Editing an antibody against the lipoprotein Blc

The target was the outer membrane lipoprotein Blc from Azohydromonas: MATAVPLAVAHFRVARQAPVATAPLLDLRRYAGRWFEIARLPLTTERECDSDVTATYTLLGRDRLRIVNSCYTRDGVLEEVRGVARPTGSDGAKLEVCFMPKALRWLPGSWAPYWVLHVDPDYGAAVVGTPDRKHLWLLSRSPFMDDSQLQRLLLHARAQGFDTTQLMRTPQGVHRS

The starting antibody Fv, numbered sequentially along each chain, was: VH: QVQLVQSGAEVKKPGSSVKVSCKASGGSLSKFLISWVRQAPGQGLEWMGWILPSSGQTNYAQKFQGRVIITADESSNTAYMELNSLKSEDTAVYYCAKAQVPGPFPPGFIFYYRIDIWGQGTMVTVSS VL: DIVLTQTPLSLPVSLGDQASISCRSSQSFLHYNGGNYLHWYLQKPGQSPKLLIYKVSNRASGVPDRFSGSGSGTDFTLKISRVEAEDLGVYFCSQNNYFGTTTFGAGTKLELK

Predicted complex (target, then binder):
Amino acid sequence: MATAVPLAVAHFRVARQAPVATAPLLDLRRYAGRWFEIARLPLTTERECDSDVTATYTLLGRDRLRIVNSCYTRDGVLEEVRGVARPTGSDGAKLEVCFMPKALRWLPGSWAPYWVLHVDPDYGAAVVGTPDRKHLWLLSRSPFMDDSQLQRLLLHARAQGFDTTQLMRTPQGVHRS
Amino acid sequence: QVQLVQSGAEVKKPGSSVKVSCKASGGSLSKFLISWVRQAPGQGLEWMGWILPSSGQTNYAQKFQGRVIITADESSNTAYMELNSLKSEDTAVYYCAKAQVPGPFPPGFIFYYRIDIWGQGTMVTVSS
Amino acid sequence: DIVLTQTPLSLPVSLGDQASISCRSSQSFLHYNGGNYLHWYLQKPGQSPKLLIYKVSNRASGVPDRFSGSGSGTDFTLKISRVEAEDLGVYFCSQNNYFGTTTFGAGTKLELK
Repeated sequence: MATAVPLAVAHFRVARQAPVATAPLLDLRRYAGRWFEIARLPLTTERECDSDVTATYTLLGRDRLRIVNSCYTRDGVLEEVRGVARPTGSDGAKLEVCFMPKALRWLPGSWAPYWVLHVDPDYGAAVVGTPDRKHLWLLSRSPFMDDSQLQRLLLHARAQGFDTTQLMRTPQGVHRS
Repeated sequence: QVQLVQSGAEVKKPGSSVKVSCKASGGSLSKFLISWVRQAPGQGLEWMGWILPSSGQTNYAQKFQGRVIITADESSNTAYMELNSLKSEDTAVYYCAKAQVPGPFPPGFIFYYRIDIWGQGTMVTVSS
Repeated sequence: DIVLTQTPLSLPVSLGDQASISCRSSQSFLHYNGGNYLHWYLQKPGQSPKLLIYKVSNRASGVPDRFSGSGSGTDFTLKISRVEAEDLGVYFCSQNNYFGTTTFGAGTKLELK
């Protein structure tokens, strides 16, 4: 067991599929704004969020996004966390995110992968995953998405080798009025 | 609904080791962050460390670094805390506890949590 | 590392009194992520600690509304509007740092005069 594995991201040796492919280009200006989490794979660690999960991205300069992730607990308590996203290379769609204070962002393991597998041409929906295929989110500009649209988005994840059999819908409109 | 049941009291000699077990019911251990906290007689609470069983990742208090080993066995739904090189000052009640991780952090990014459900405690007495 | 200083260490009360317990953090609290991860626990005699208040002011499930928490920065307060016999015990505050470690205050014993 390697002790040098980054705190925020674990890398595991497993029998190998091809690397995850992402959208060929991502326009951060168009990607900015509010996204509703429509569905996700189960998280490895149980979280307090019950409903109304959103991510709001604000463009900083030309190459970074400020992140505000929010949700409501079952008791109606608003939970928010703040971070920053940055591109990791020329793809633009392979981002990494950090939720540490600015002074600590240099530490190994403070950044986690955020890979945009697909974004619709109108930037109305997106599929986000991780290179280890353990985590997946379906995002929309609308809190509602019918089953046919959901399945259309999931094809992008399945094409990249994600197992979507455990996909969970995220309730929306529960505590927000 | 989640319950944590710990192993029974132990009497140990200085220089030996103790391994306390913590079995979860009403939920999968792999869904929780498990923290260990001790309380010497008449004293306050002292955090020892935690484990994220889904990944095996641990974080230890500096005071215990090198003496404590926290592990988890998902097949038995049980976490363990082993404390080595025991001294009389290690006489305490040892608690395991489930921590609630706030959302919406990305997976594996566990810096902010709260302890919400505690085991019943395990008295460990170290006497010469 | 964070040091949490609780005052008073002992708080004698009569049933029906208001009670107020202070917790001061050695660090300016606001974790970068906007959450005040300061929590309050009650340990009754012979029992494990139980969560009362999380993130400064949120009552845990089943906790009566006579308990309230407040504060910001480095100064935090737990109040009990009318002390009942079941409220007696030791109260601990707790806080996390940036590296995911936890610190507890030394405790405040709420006891009958």

Every structure and binding effect described here was predicted by computation, not measured.

1. We began with heavy-chain proline 104 to threonine and light-chain asparagine 33 to isoleucine. The proline lay against target Cys49, Asn69, Ser70 and Val81; the asparagine hydrogen-bonded to the target backbone at Arg82 and Phe99. The model suggested lower affinity than before. No reliable pose emerged, and either substitution could have been responsible.

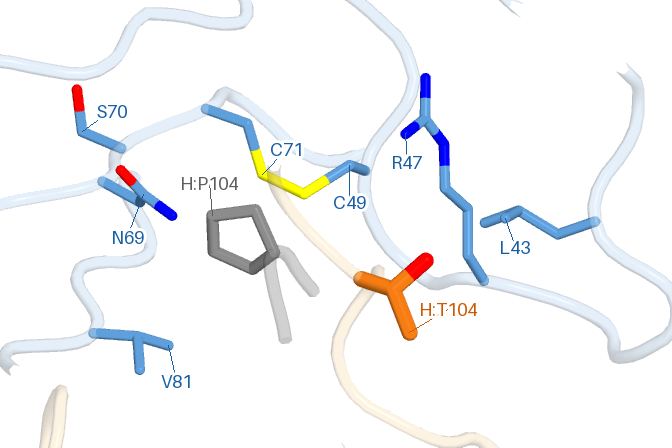
Heavy-chain proline 104 to threonine near target Cys49, Asn69 and Val81, with the old side chain gray, the new orange and the target blue. Here and below, any dashes link polar atoms that lie close in one sampled model; some don't hold up in repeat predictions, and the text doesn't count them.

2. Heavy-chain serine 55 to aspartate changed a CDR-H2 residue with no lasting target contact. With this edit, binding would probably be improved. The aspartate made no lasting contact either, leaving the gain unexplained. This mutant became the baseline.

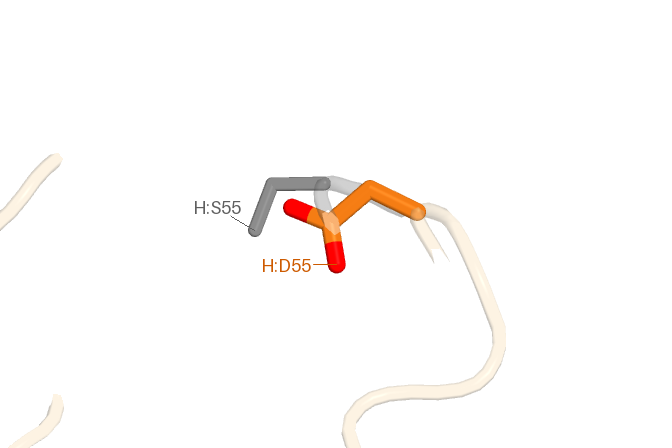
Heavy-chain serine 55 to aspartate, with no target residue close enough to draw.

3. Next came heavy-chain serine 54 to aspartate and proline 104 to lysine. The serine grazed target Thr44, while the proline nestled among several residues, including target Cys49 and Cys71. The predicted verdict was strongly detrimental. The complex could not be placed reliably; perhaps a long, charged lysine fitted poorly in the proline's niche.

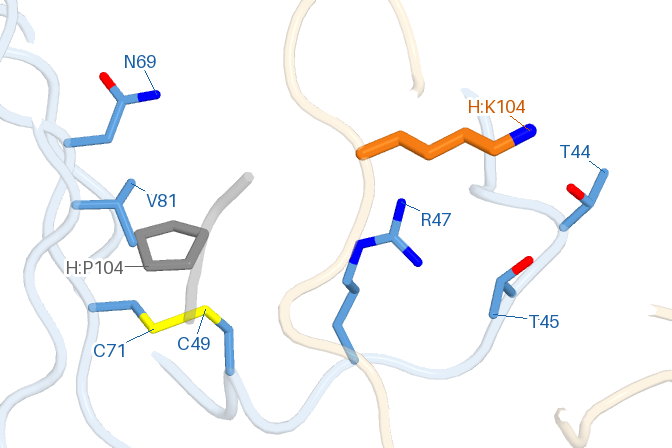
Heavy-chain proline 104 to lysine, laid onto the earlier pose, near target Cys49, Asn69, Cys71 and Val81.

4. Heavy-chain lysine 31 to arginine altered a residue whose backbone hydrogen-bonded to that of target Glu46. The takeaway was that predicted binding held steady. Arginine kept that bond and added one to the backbone of target Leu43, apparently worth little here.

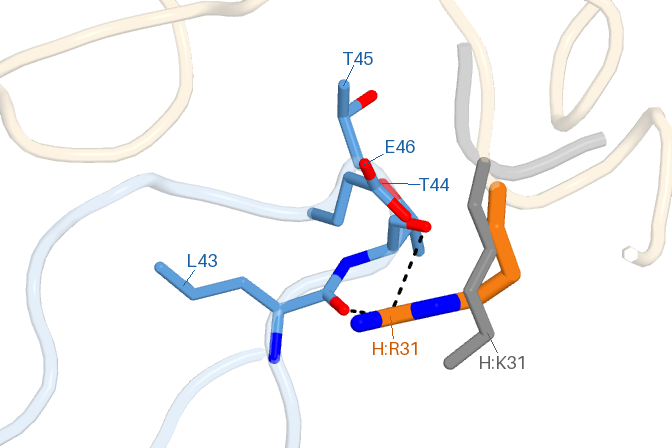
Heavy-chain lysine 31 to arginine beside target Leu43 through Glu46.

5. Heavy-chain phenylalanine 105 to leucine replaced a ring resting on target Val81 and Phe99. For modelled binding, this was inconsequential. Leucine reached both partners, and its backbone bonded to target Arg47, so an aromatic ring seemed dispensable.

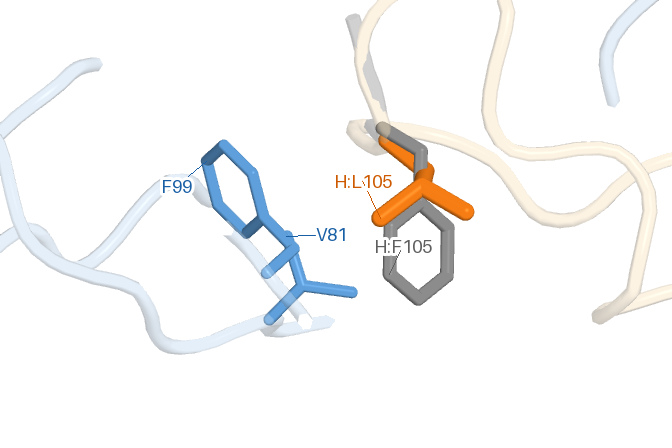
Heavy-chain phenylalanine 105 to leucine beside target Val81 and Phe99.

6. This mutant paired light-chain tyrosine 32 to arginine with tyrosine 98 to leucine. Both tyrosines touched target Pro101, and the second also met Leu104. The computed result was weaker binding. Leucine kept its contacts, but arginine merely brushed target Arg82. Like charges may have repelled, although neither edit was tried alone.

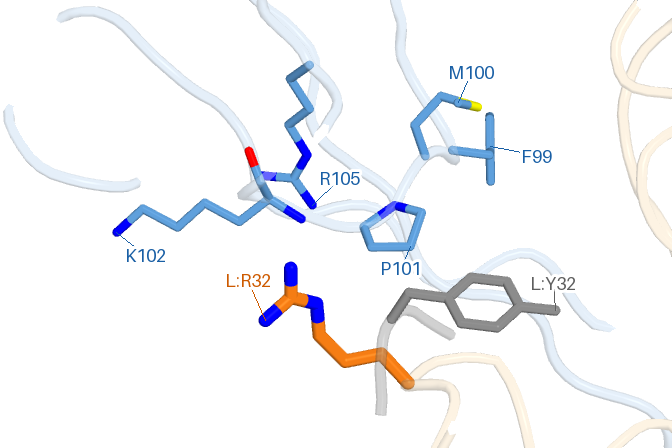
Light-chain tyrosine 32 to arginine near target Pro101, Lys102 and Arg105.

7. Heavy-chain proline 106 to valine accompanied light-chain tyrosine 32 to glutamate. The old residues rested on target Phe99 and Pro101, respectively. The model left affinity about where it was. Valine added target Val81, and glutamate met target Arg82 and formed a salt bridge with Arg105. Neighboring heavy-chain residues lost contacts, so gains and losses may have cancelled.

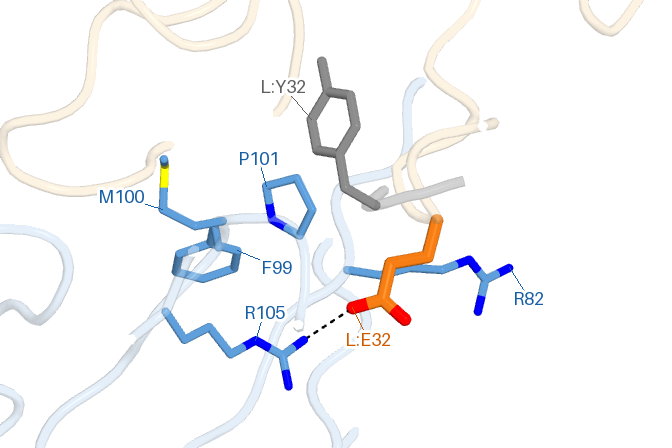
Light-chain tyrosine 32 to glutamate near target Arg82, Pro101 and Arg105.

8. Then came heavy-chain proline 107 to isoleucine and isoleucine 110 to leucine. The proline sat against target Leu43, His135 and Trp137; the isoleucine had no regular partner. Binding would probably be severely compromised. No dependable pose was found. Losing the proline's compact, rigid ring was a plausible cause, but was not isolated.

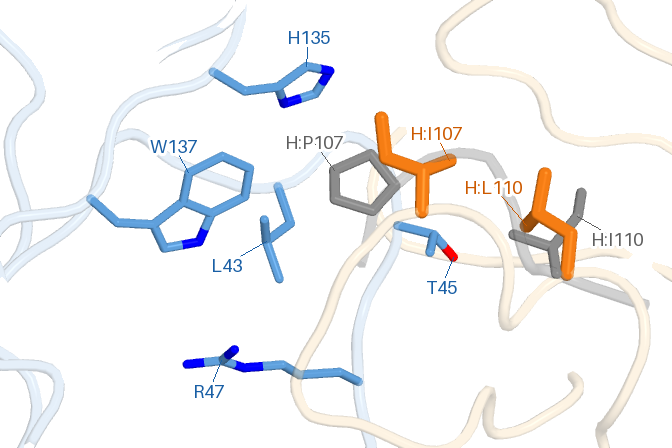
Heavy-chain proline 107 to isoleucine and isoleucine 110 to leucine near target Leu43, His135 and Trp137.

9. Heavy-chain valine 101 to isoleucine was combined with light-chain tyrosine 32 to glutamate. The valine shared a backbone hydrogen bond with target Glu48, and the tyrosine touched target Pro101. The predicted verdict was beneficial. Isoleucine kept the bond and reached target Thr45 and Arg47. Glutamate lay against target Arg82, while light-chain His31 gained target Met100 and Pro101. Fuller packing and better-matched charge could both have helped, and both edits entered the baseline.

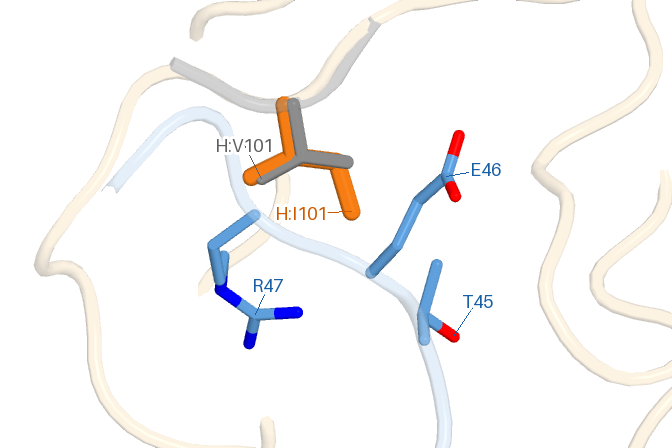
Heavy-chain valine 101 to isoleucine beside target Thr45, Glu46 and Arg47.

10. Heavy-chain phenylalanine 105 to glutamate came with phenylalanine 109 to tyrosine. The first ring covered target Val81 and Phe99; the second, target Val97, Cys98, Phe99, Ser110 and Ala112. Here, predicted binding deteriorated sharply. Glutamate formed a salt bridge with target Arg47 but left Phe99. Tyrosine hydrogen-bonded to the target backbone at Val97 and Ser110 but packed less widely. The new polar bonds apparently could not repay the lost nonpolar contact.

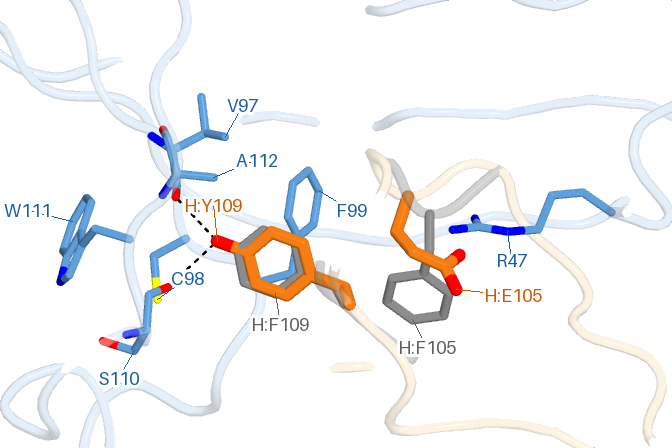
Heavy-chain phenylalanine 105 to glutamate and phenylalanine 109 to tyrosine near target Arg47, Val97, Phe99 and Ser110.

11. Heavy-chain proline 106 to valine returned, now alone. The proline touched target Phe99, and its backbone bonded to target Arg47. For modelled binding, the edit was harmful. Valine met target Val81 and Phe99, but heavy-chain Phe105 moved from those residues toward target Trp137, and heavy-chain Pro104 lost its bond to target Asn69. The proline probably shaped the loop; in mutant 7, the accompanying glutamate may have masked its loss.

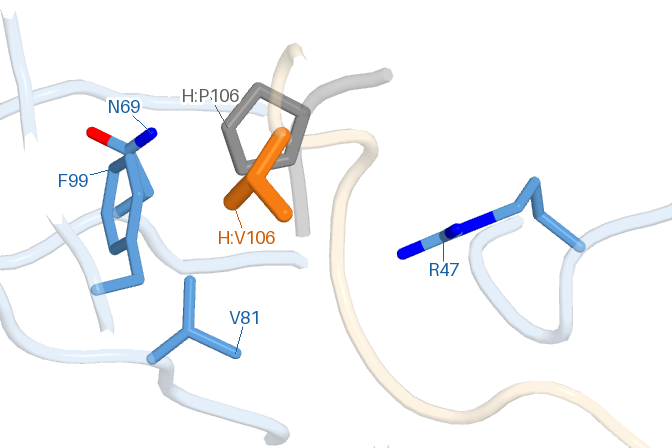
Heavy-chain proline 106 to valine near target Arg47, Asn69, Val81 and Phe99.

12. Heavy-chain phenylalanine 105 to leucine was paired with light-chain glutamate 32 to aspartate. The ring lay on target Val81 and Phe99, the glutamate on target Arg82. Computed binding was essentially unaltered. Leucine again kept the ring's partners. The shorter aspartate only skimmed target Pro101 and Lys102, and its neighbors lost contacts, suggesting some tolerance in this light-chain loop.

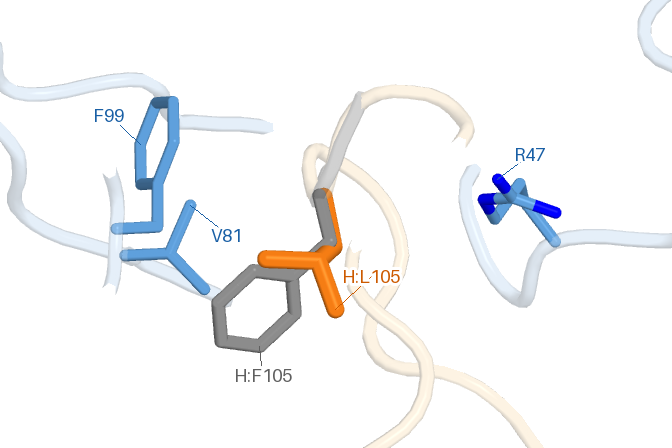
Heavy-chain phenylalanine 105 to leucine near target Arg47, Val81 and Phe99.

13. Heavy-chain phenylalanine 105 to proline replaced the same ring over target Val81 and Phe99. The model suggested far lower affinity. Proline retained Val81 and the backbone bond to target Arg47, but missed Phe99. Unlike leucine, it was probably too short, and may also have strained the loop.

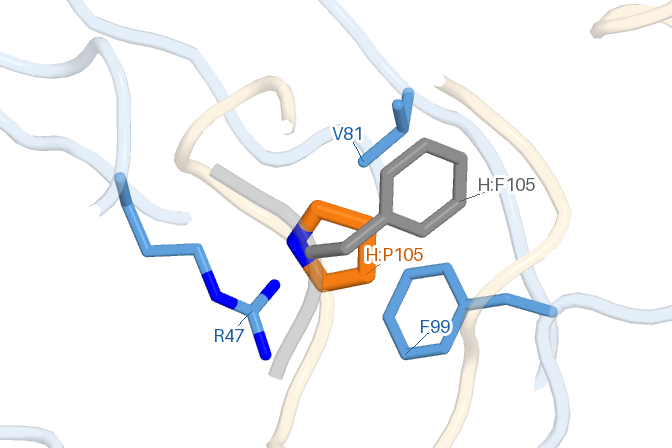
Heavy-chain phenylalanine 105 to proline near target Arg47, Val81 and Phe99.

14. Heavy-chain phenylalanine 32 to leucine, at a residue touching target Glu46, joined phenylalanine 105 to proline at the Val81 and Phe99 patch. Binding would probably be badly compromised. Leucine hardly reached Glu46, heavy-chain Lys98 lost its salt bridge there, and proline packed only against target Arg47. The proline had been very costly alone, so leucine's share remained unclear.

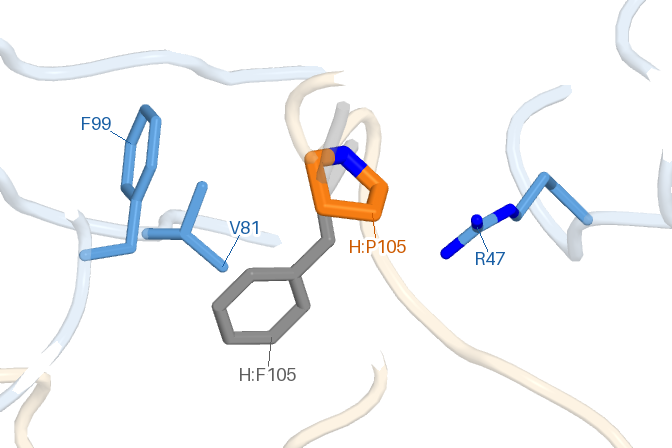
Heavy-chain phenylalanine 105 to proline, from the double mutant, near target Arg47, Val81 and Phe99.

15. Heavy-chain leucine 33 to aspartate changed a residue that only grazed target Thr45. The predicted verdict was strongly detrimental. Aspartate found no stable partner, and heavy-chain Phe109 lost target Val97 and Cys98. Direct contacts explained little; the leucine may have supported the antibody's own loops.

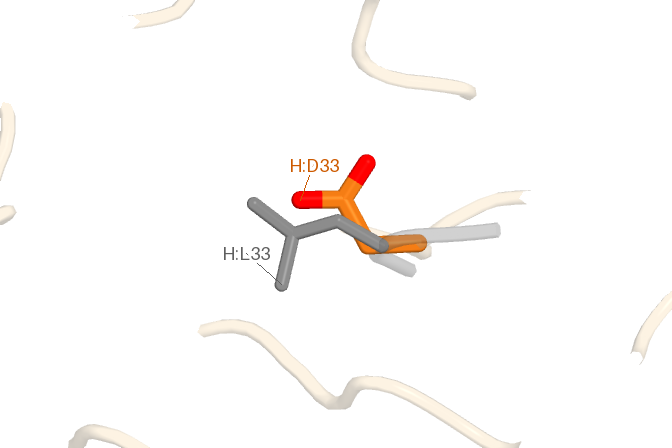
Heavy-chain leucine 33 to aspartate, with no target residue close enough to draw.

16. Heavy-chain lysine 31 to arginine was combined with proline 102 to glycine. The lysine's backbone bonded to target Glu46, and the proline lightly touched target Glu48 and Glu79. This time, predicted binding improved. Arginine kept that bond, added others to the target backbone at Leu43 and Thr44, and packed against Thr44 and Glu46. Heavy-chain Ser54 engaged target Thr44 and Thr45, while glycine only brushed Glu48. Since arginine alone had been neutral earlier, glycine's flexibility may have let the loops settle, though glycine was never tried alone. Both edits were kept.

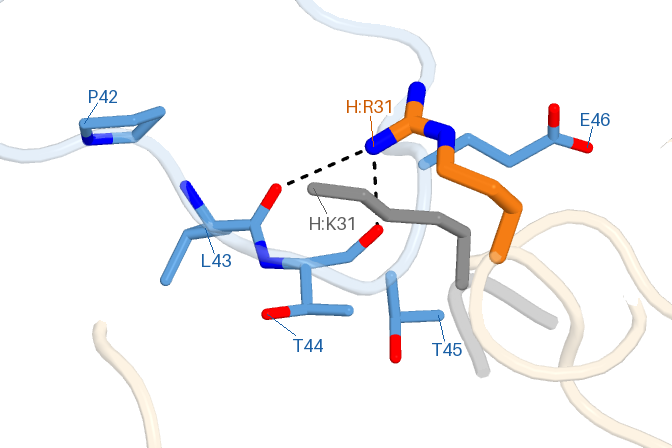
Heavy-chain lysine 31 to arginine beside target Pro42 through Glu46.

Mutant 16 was the best design overall, predicted to bind far better than the start, with a confidently modelled interface. It carried heavy-chain Arg31, Asp55, Ile101 and Gly102, plus light-chain Glu32: VH: QVQLVQSGAEVKKPGSSVKVSCKASGGSLSRFLISWVRQAPGQGLEWMGWILPSDGQTNYAQKFQGRVIITADESSNTAYMELNSLKSEDTAVYYCAKAQIGGPFPPGFIFYYRIDIWGQGTMVTVSS VL: DIVLTQTPLSLPVSLGDQASISCRSSQSFLHENGGNYLHWYLQKPGQSPKLLIYKVSNRASGVPDRFSGSGSGTDFTLKISRVEAEDLGVYFCSQNNYFGTTTFGAGTKLELK

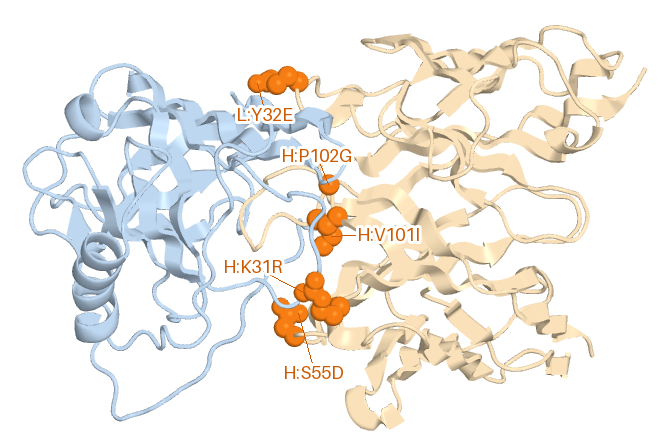
The final complex, with the target pale blue, the binder pale orange and side chains differing from the start as orange spheres.

So what did this target want? The predictions favored a shaped, nonpolar CDR-H3: heavy-chain Pro104 against target Cys49, Asn69 and Val81, Pro106 on Phe99, Pro107 against Leu43 and Trp137, and Phe109 across Val97 to Phe99. Heavy-chain position 105 needed a hydrophobic side chain reaching target Phe99, either phenylalanine or leucine.

Around that core, the favored design met the target's Leu43 to Glu48 loop with heavy-chain Arg31 and Ile101, beside a flexible Gly102, and paired heavy-chain Lys98 and Arg114 with target Glu46 and Glu48. An acidic light-chain residue 32 appeared to suit the basic surface near target Arg82, and heavy-chain Asp55 helped without a lasting contact.

The predictions argued against proline at heavy-chain 105, aspartate at heavy-chain 33 and valine at heavy-chain 106. With less certainty, because those edits came in pairs, they also discouraged replacing heavy-chain Pro104 or Pro107, adding polar groups at heavy-chain 105 or 109, and placing arginine at light-chain 32.